# Reshaping a nanobody against a Bacteroidales DUF3791 protein

How can a binder cover the greasy parts of a surface without stranding the polar groups between them? That is the problem posed by this largely helical site on a DUF3791 domain-containing protein from Bacteroidales, where hydrocarbon side chains lie among amides and charges of both signs. Nothing here has been tested at the bench: all structures and effects on binding are computed.

Target sequence: MSQKERATEFVVFCIENLADRLGVPGSVIFNKLNSIGAISGFLYPSYESLHTQSKEYILDEIQTYISSHNLSIKL

Starting nanobody: QVQLQESGGGLVQPGGSLRLSCAASGFTVNDYLMSWVRQAPGEGREWVSSISEEGGDTYYADSVKGRFTIARDNVKNTLYLLMDSLKSDDTAVYYCARIDLSLRGITSWGQGTQVTVSS

Co-folded model of the target and the binder:
């Protein structure tokens, strides 16, 4: 399986597990992340460093990214 | 403190319409991903609809698409679910939820409002 294919599996993992944590379907999470550029701008570039971490750590990092993005926009 | 209070439920015949309201206090509804979730007797919670913060992108479960409309009123700080063409399968307690996507964010729930669709 290619590096891109492995990174894509990681992105799907992130979306589905964050959806489970928050109680919404994966499509809602995907659309939110995509709207702030997190798919191409955060998840794919972070694959190498994040995919070996625990699920809880990974999900916390995604929510940190969302918080930082929202704060940056308001400032 | 965050509070969500649903209202507008009731008994309605198949094909009927209802408007559910969720009055919010302690936060601005426009700043959060807001959702409607329902639970029929003896079943788990089923996601119905969401509306995104600001921009207002809307999402619907396939089972309600084309019949239900989610909306918000920023002046009244209130979320709505407009329900048309109601079916017996729509019978459930409907909950309003605030989804907090930030680190350590907590989903906040209302107490629910009963919708009963029967002839």
């Amino acid at each position: 399986m290619s590096q891109k294919e492995r990174a894509t599996e990681f992105v799907v993992f992130c979306i589905e597990n964050l959806a489970d944590r928050l109680g919404v379907p994966g499509s809602v999470i995907f659309n939110k992340l995509n709207s702030i550029g997190a798919i191409s701008g955060f998840l794919y570039p972070s694959y190498e460093s994040l995919h070996t971490q625990s699920k809880e750590y990974i999900l916390d990092e995604i929510q940190t990214y969302i918080s930082s993005h929202n704060l940056s926009i308001k400032l | 403190q965050v509070q969500l209070q649903e209202s507008g439920g009731g008994l309605v015949q198949p094909g009927g319409s209802l408007r559910l309201s969720c009055a919010a206090s302690g936060f601005t509804v426009n700043d959060y991903l807001m959702s409607w979730v329902r639970q029929a007797p003896g079943e788990g919670r089923e996601w119905v609809s969401s509306i995104s913060e600001e921009g207002g992108d809307t999402y619907y479960a396939d089972s309600v698409k084309g019949r239900f409309t989610i909306a918000r009123d920023n002046v009244k700080n209130t979320l709505y679910l407009l329900m048309d063409s109601l079916k017996s399968d729509d019978t459930a307690v409907y909950y309003c939820a605030r989804i907090d996507l930030s680190l350590r964010g907590i989903t906040s729930w209302g107490q629910g409002t009963q919708v009963t669709v029967s002839s």

Residues are numbered sequentially along each chain, not by an antibody convention. Each candidate makes one or more swaps in the baseline, the best design so far, and is compared with it.

1. E53T replaces an acidic residue in the binder's CDR2 loop with a small, neutral one. The starting design has no reliable placement on the target, so the partners of E53 are unknown. The candidate scores below the baseline. Its own placement is just as uncertain, leaving no contacts to explain the drop.

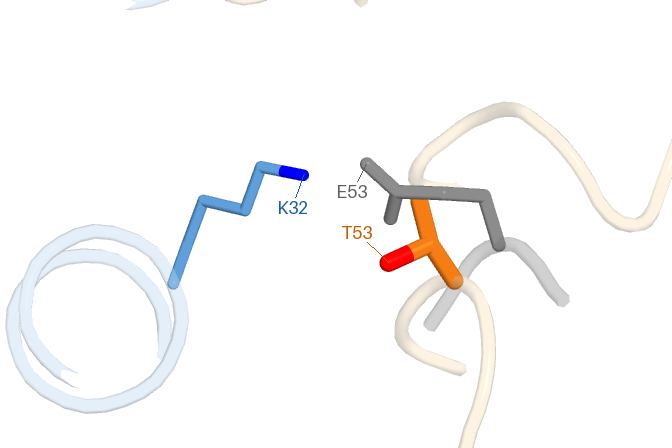
E53T is shown with target K32, the old side chain in gray, the new one in orange and the target in blue. Dashes in these pictures mark polar contacts in a single prediction; the text goes by what most predictions agree on, which may be fewer bonds.

2. E53K/Y59R puts positive charges at two CDR2 positions that have no assigned partners. The pair scores below the baseline. No dependable pose emerges, and the effects of the two swaps cannot be separated.

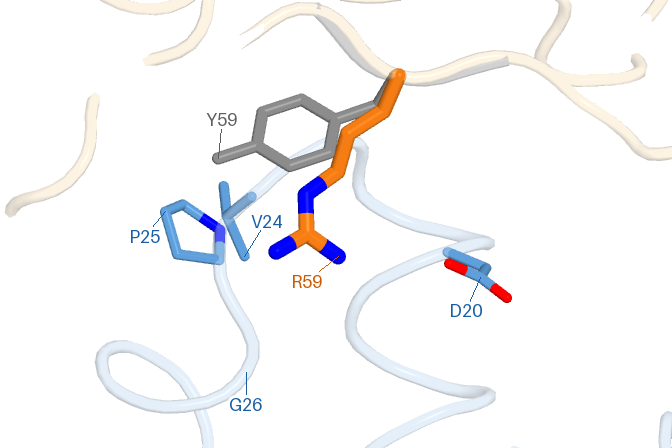
Y59R appears with target D20, V24, P25 and G26, with the old binder laid onto the new pose.

3. S35R trades a small CDR1 serine, its contacts likewise unknown, for a long, charged arginine. This scores below the baseline, and the complex stays ill defined. Arginine may be awkward to fit here, but that is conjecture.

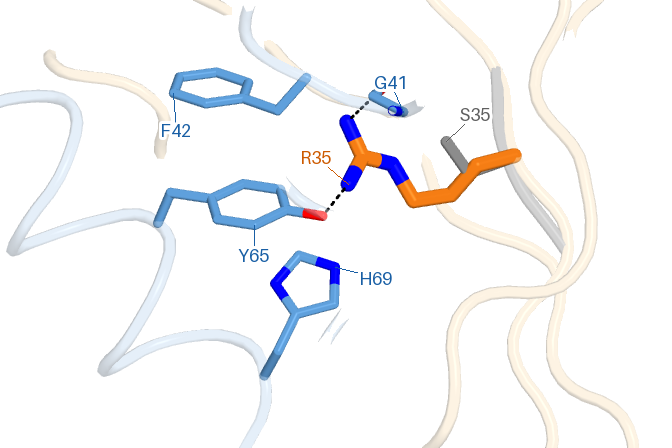
S35R is drawn with target G41, F42, Y65 and H69, the old binder superposed on the new pose.

4. E53Y/T107D adds an aromatic ring to CDR2 and an acid to CDR3, replacing residues whose neighbors on the target are uncertain. The result scores below the baseline. Without a settled pose, there is no structural reason to offer.

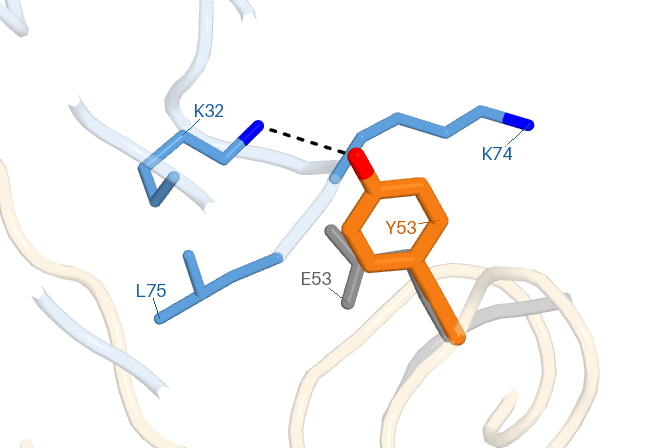
E53Y is shown with target K32, K74 and L75, the old binder overlaid on the new pose.

5. S102F places a large hydrophobic ring in CDR3, where the serine has no established contact. It scores about level with the baseline and still lacks a trustworthy pose. The starting design stays in place.

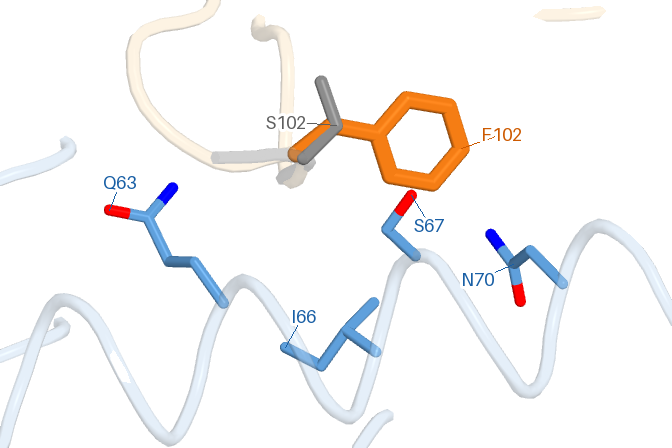
S102F appears with target Q63, I66, S67 and N70.

6. L101F exchanges a CDR3 leucine, also without known partners, for phenylalanine. The candidate scores far above the baseline and replaces it. A well-defined pose now appears: the ring lies against target L22, I29, K32 and I66, and the residue's backbone hydrogen-bonds to target Q63. Lysine can help line such a greasy patch because its charge sits at the end of a hydrocarbon stem. The broad ring probably fills this patch better than branched leucine does, anchoring the loop.

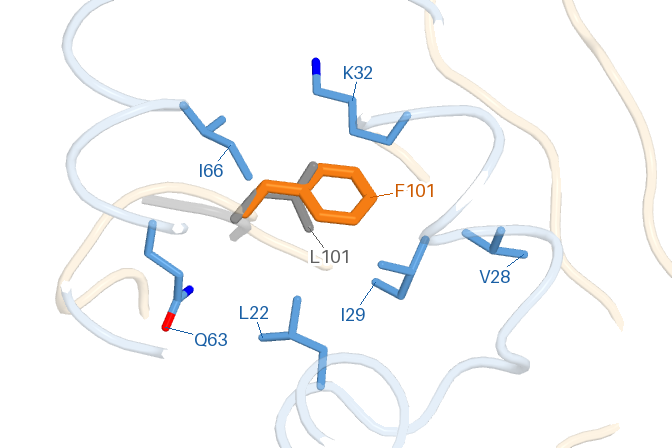
L101F is drawn among target L22, V28, I29, K32, Q63 and I66.

7. I106R introduces a charge in CDR3, where isoleucine makes no lasting contact with the target. The two designs score about the same, so the baseline stands. R106 rests against target R21, bringing like charges close. Binder D100 and G105 gain backbone hydrogen bonds to target Q63, and binder I99 reaches target L22, but binder L103 loses its packing on target D60 and Q63. The gains and costs may cancel.

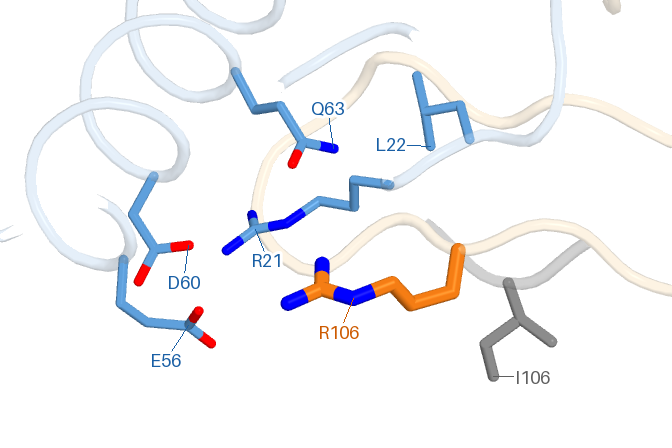
I106R is shown with target R21, L22, E56, D60 and Q63.

8. E53D shortens the CDR2 acid that forms a salt bridge with target K32. The shorter version scores below the baseline. The bridge survives and binder I99 gains target L22, yet binder F101 loses target I29 and binder L103 loses target Q63. Perhaps holding the bridge with less reach pulls the rest of the interface out of its best fit.

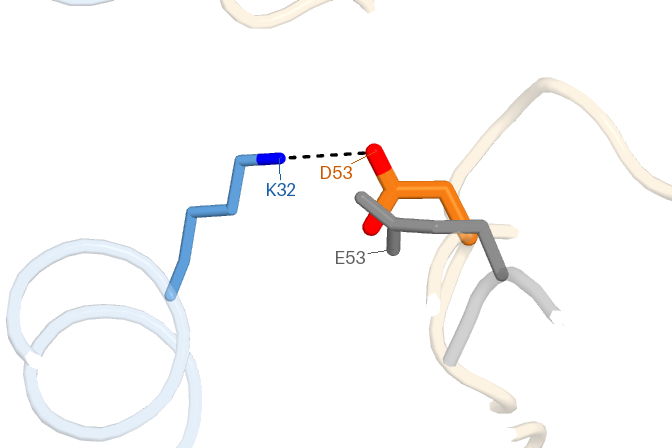
E53D is drawn beside target K32.

9. L103R replaces a CDR3 leucine that leans on target D60 and Q63 and hydrogen-bonds through its backbone to target S67. Arginine scores below the baseline. Those contacts give way to a backbone hydrogen bond to Q63, and no salt bridge with D60 forms. The swap seems to surrender useful packing for an unpaired charge: a nearby acid does not guarantee an ion pair.

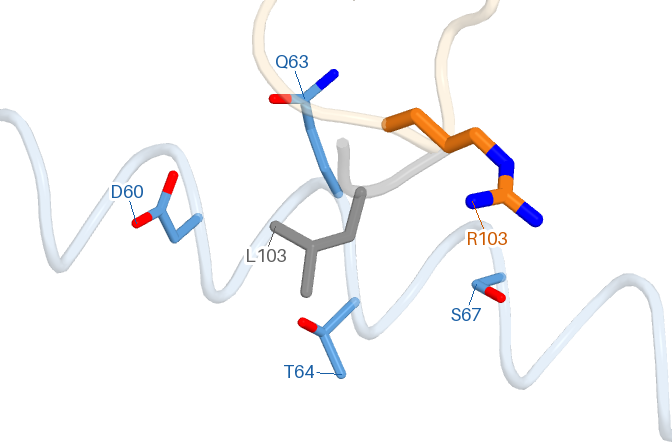
L103R appears with target D60, Q63, T64 and S67.

10. F101T substitutes a small, partly polar side chain for the ring that touches target L22, I29, K32 and I66. It scores far below the baseline. T101 keeps L22, I66 and the backbone bond to target Q63, but no longer reaches I29 or K32. Threonine likely leaves much of the patch uncovered, and new packing between binder S102 and target S67 does not compensate.

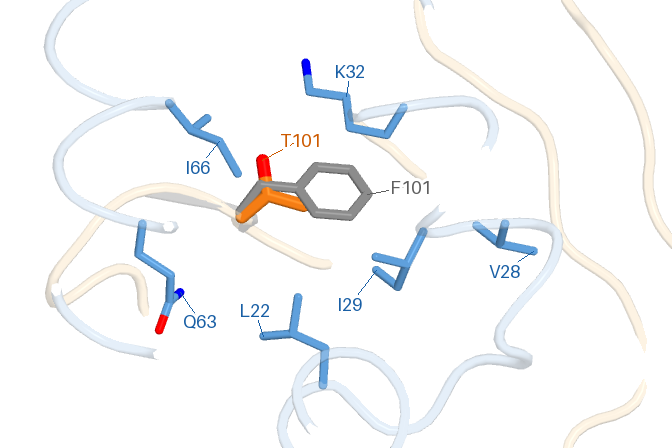
F101T is shown among target L22, V28, I29, K32, Q63 and I66.

11. F101M replaces the same ring, on the same patch, with a flexible, sulfur-containing chain. This candidate scores on a par with the baseline, which keeps F101. Methionine contacts target L22, K32 and I66 and retains the backbone bond to Q63, though it misses I29. Aromaticity thus appears dispensable if a nonpolar side chain is long and adaptable enough.

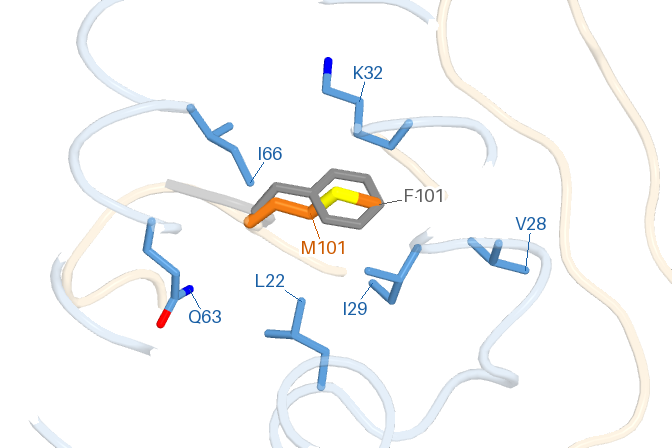
F101M is drawn with target L22, V28, I29, K32, Q63 and I66.

12. F101N offers a short amide to the hydrocarbon surface that phenylalanine covers. The design scores far below the baseline and can no longer be placed reliably on the target. Burying an amide strips away its water, and this patch probably supplies too little hydrogen bonding in return.

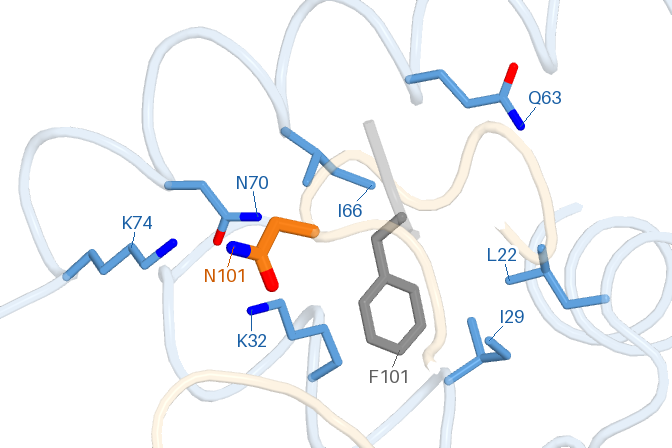
F101N appears with target L22, I29, K32, Q63, I66, N70 and K74.

13. D100T removes a CDR3 charge that only grazes target L22 and Q63. Threonine scores below the baseline. It is equally peripheral, but its neighbors change: binder F101 loses target I29, binder L103 loses its backbone bond to target S67, and binder I99 moves from target V24 to L22. Aspartate may therefore matter mainly for the shape of the loop.

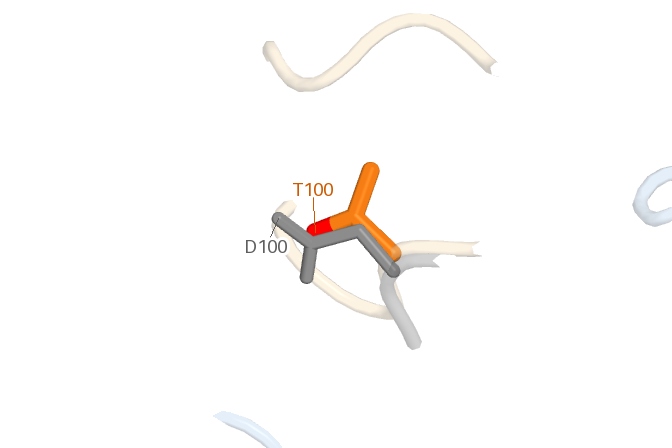
D100T is shown with no target residue close enough to draw.

14. L103Y/I106R changes both the leucine lying against target D60 and Q63 and the isoleucine that lacks a steady partner. Together they score above the baseline, and both are carried forward. Y103 packs against target T64, keeps the backbone bond to S67 and makes a backbone-to-backbone bond with Q63. R106 again meets target R21, now also forming a salt bridge with D60, and the backbones of binder D100 and G105 bond to target Q63. Since I106R alone changes the outcome little, tyrosine likely supplies the gain, either itself or by cooperating with arginine.

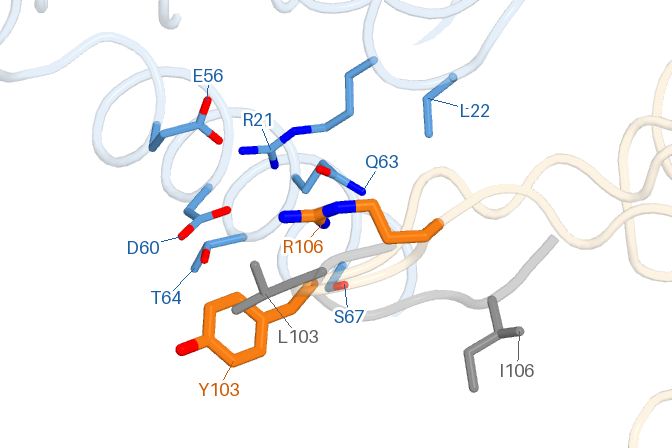
L103Y/I106R is drawn with target R21, L22, E56, D60, Q63, T64 and S67.

15. F101L restores the original leucine in place of the ring spanning target L22, I29, K32 and I66. The reversion scores below the baseline. The pose holds, presumably supported by the changes at binder positions 103 and 106, and only the I29 contact disappears. Methionine misses I29 without an evident penalty in the earlier baseline, so leucine's shape may matter more than that particular contact.

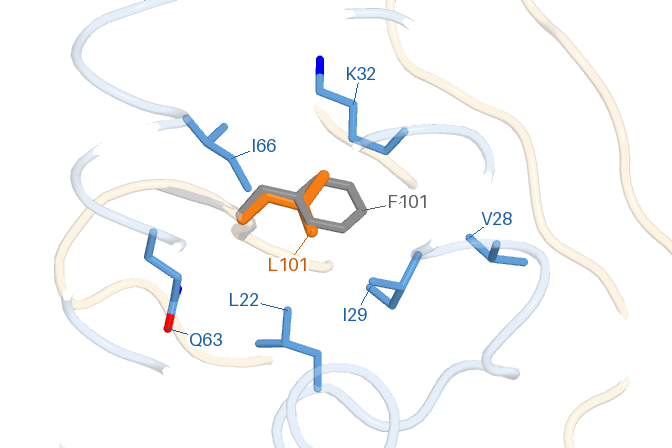
F101L appears among target L22, V28, I29, K32, Q63 and I66.

16. R106D/T107F reverses the charge that lies against target R21 and pairs with target D60, and replaces a threonine hydrogen-bonded to the backbone of target L22. The combination scores far below the baseline. D106 finds no stable partner, while F107 touches L22 without the hydrogen bond. Among other shifts, binder D100 and S102 lose their backbone bonds to target Q63, and binder F101 loses target I29. Either swap could be unsettling the loop.

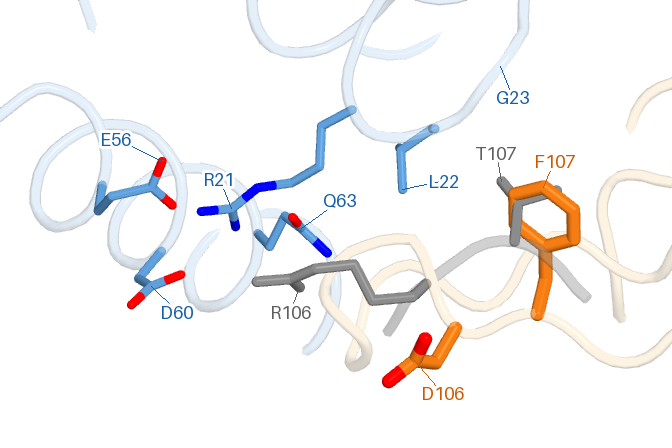
R106D/T107F is shown with target R21, L22, G23, E56, D60 and Q63.

17. I99W/R106D pairs that charge reversal near target R21 and D60 with a much bulkier residue where CDR3 meets target L22 and V24. It scores far below the baseline, with no credible pose remaining. Tryptophan may crowd the interface, and aspartate may be repelled by D60. R106D is common to this candidate and the previous one, but neither isolates it.

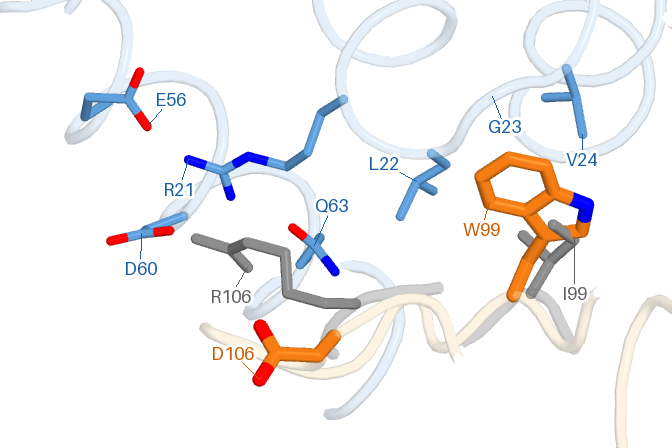
I99W/R106D is laid onto the earlier design's pose, with target R21, L22, G23, V24, E56, D60 and Q63.

18. I99V trims one carbon from the isoleucine touching target L22 and V24. Scoring above the baseline, this candidate takes its place. V99 keeps L22 but loses V24, and binder R106 loses its salt bridge with target D60. These losses do not explain the improvement, though a smaller side chain might let the loop settle with less strain.

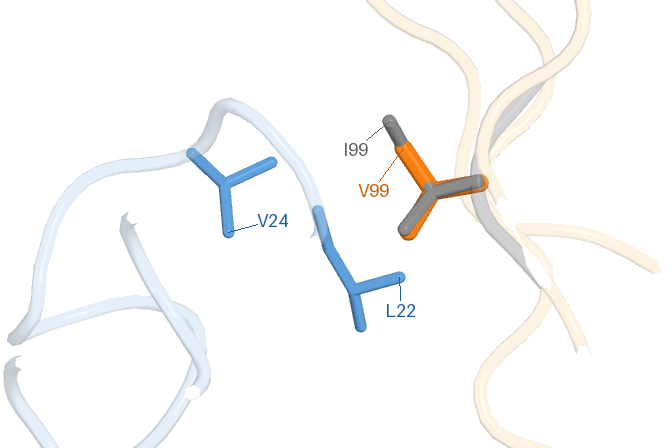
I99V is drawn with target L22 and V24.

19. S102K/R104T moves a positive charge along CDR3, replacing a serine whose backbone bonds to target Q63 and an arginine that merely brushes it. The candidate scores far below the baseline, and the pose shifts. The K102 backbone bonds to target N70 instead, while T104 makes little contact. Binder S35, V37 and W47 find contacts around target G23 and V24, but binder E53, Y59 and V99 lose target K32, N31 and L22, respectively. The new arrangement seems a poor trade, though neither swap can be singled out.

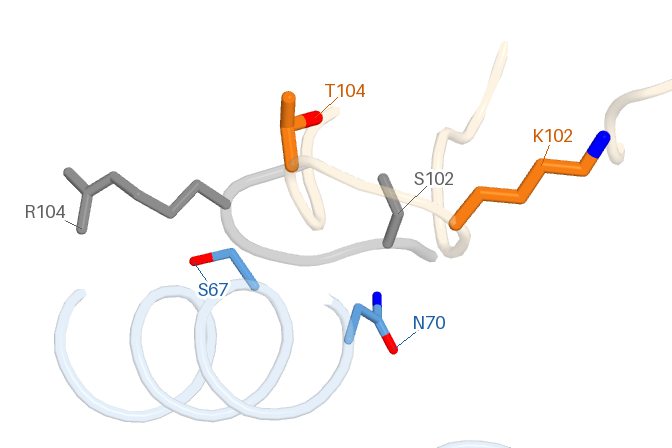
S102K/R104T appears with target S67 and N70, the old binder laid onto the new pose.

The best design overall is candidate 18, which carries I99V/L101F/L103Y/I106R. It scores far above the starting nanobody, and its interface is predicted with confidence.

Final sequence: QVQLQESGGGLVQPGGSLRLSCAASGFTVNDYLMSWVRQAPGEGREWVSSISEEGGDTYYADSVKGRFTIARDNVKNTLYLLMDSLKSDDTAVYYCARVDFSYRGRTSWGQGTQVTVSS

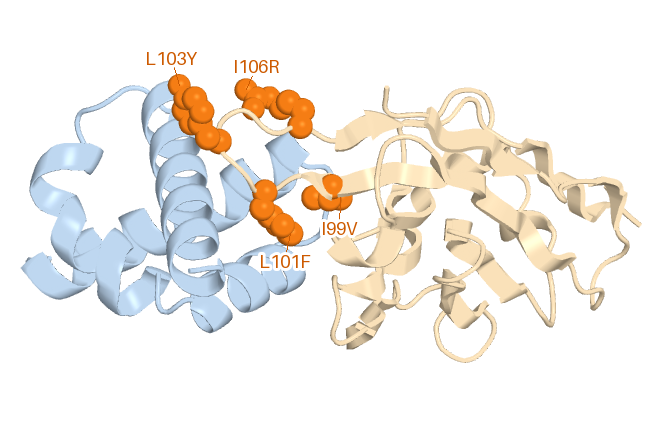
The whole final complex shows the target in pale blue and the binder in pale orange, with the side chains of I99V/L101F/L103Y/I106R as orange spheres.

Above all, the predictions favor a large nonpolar side chain at binder position 101, covering target L22, I29, K32 and I66. Phenylalanine serves well, methionine is comparable where tried, and leucine does less well. Nearby, they favor a compact valine at 99 against target L22, and tyrosine at 103 against target T64, paired with arginine at 106 beside target R21.

They also favor a CDR3 shape that presents the backbone of binder D100, F101, S102, Y103 and G105 to target Q63, with binder T107 bonding to the backbone of target L22. Outside that loop, binder E53 is best left as a glutamate reaching target K32. Binder L33 and Y59 cover target V28, Y59 also bonds to target N31, and framework W47 rests on target P25, although these contacts are not probed individually.

For predicted binding, the swaps to avoid are small polar residues at 101, arginine at 103, threonine at 100 and a shorter acid at 53. An acid at 106, large rings at 99 or 107, and moving the positive charge from 104 to 102 are also suspect, on the evidence of paired swaps only.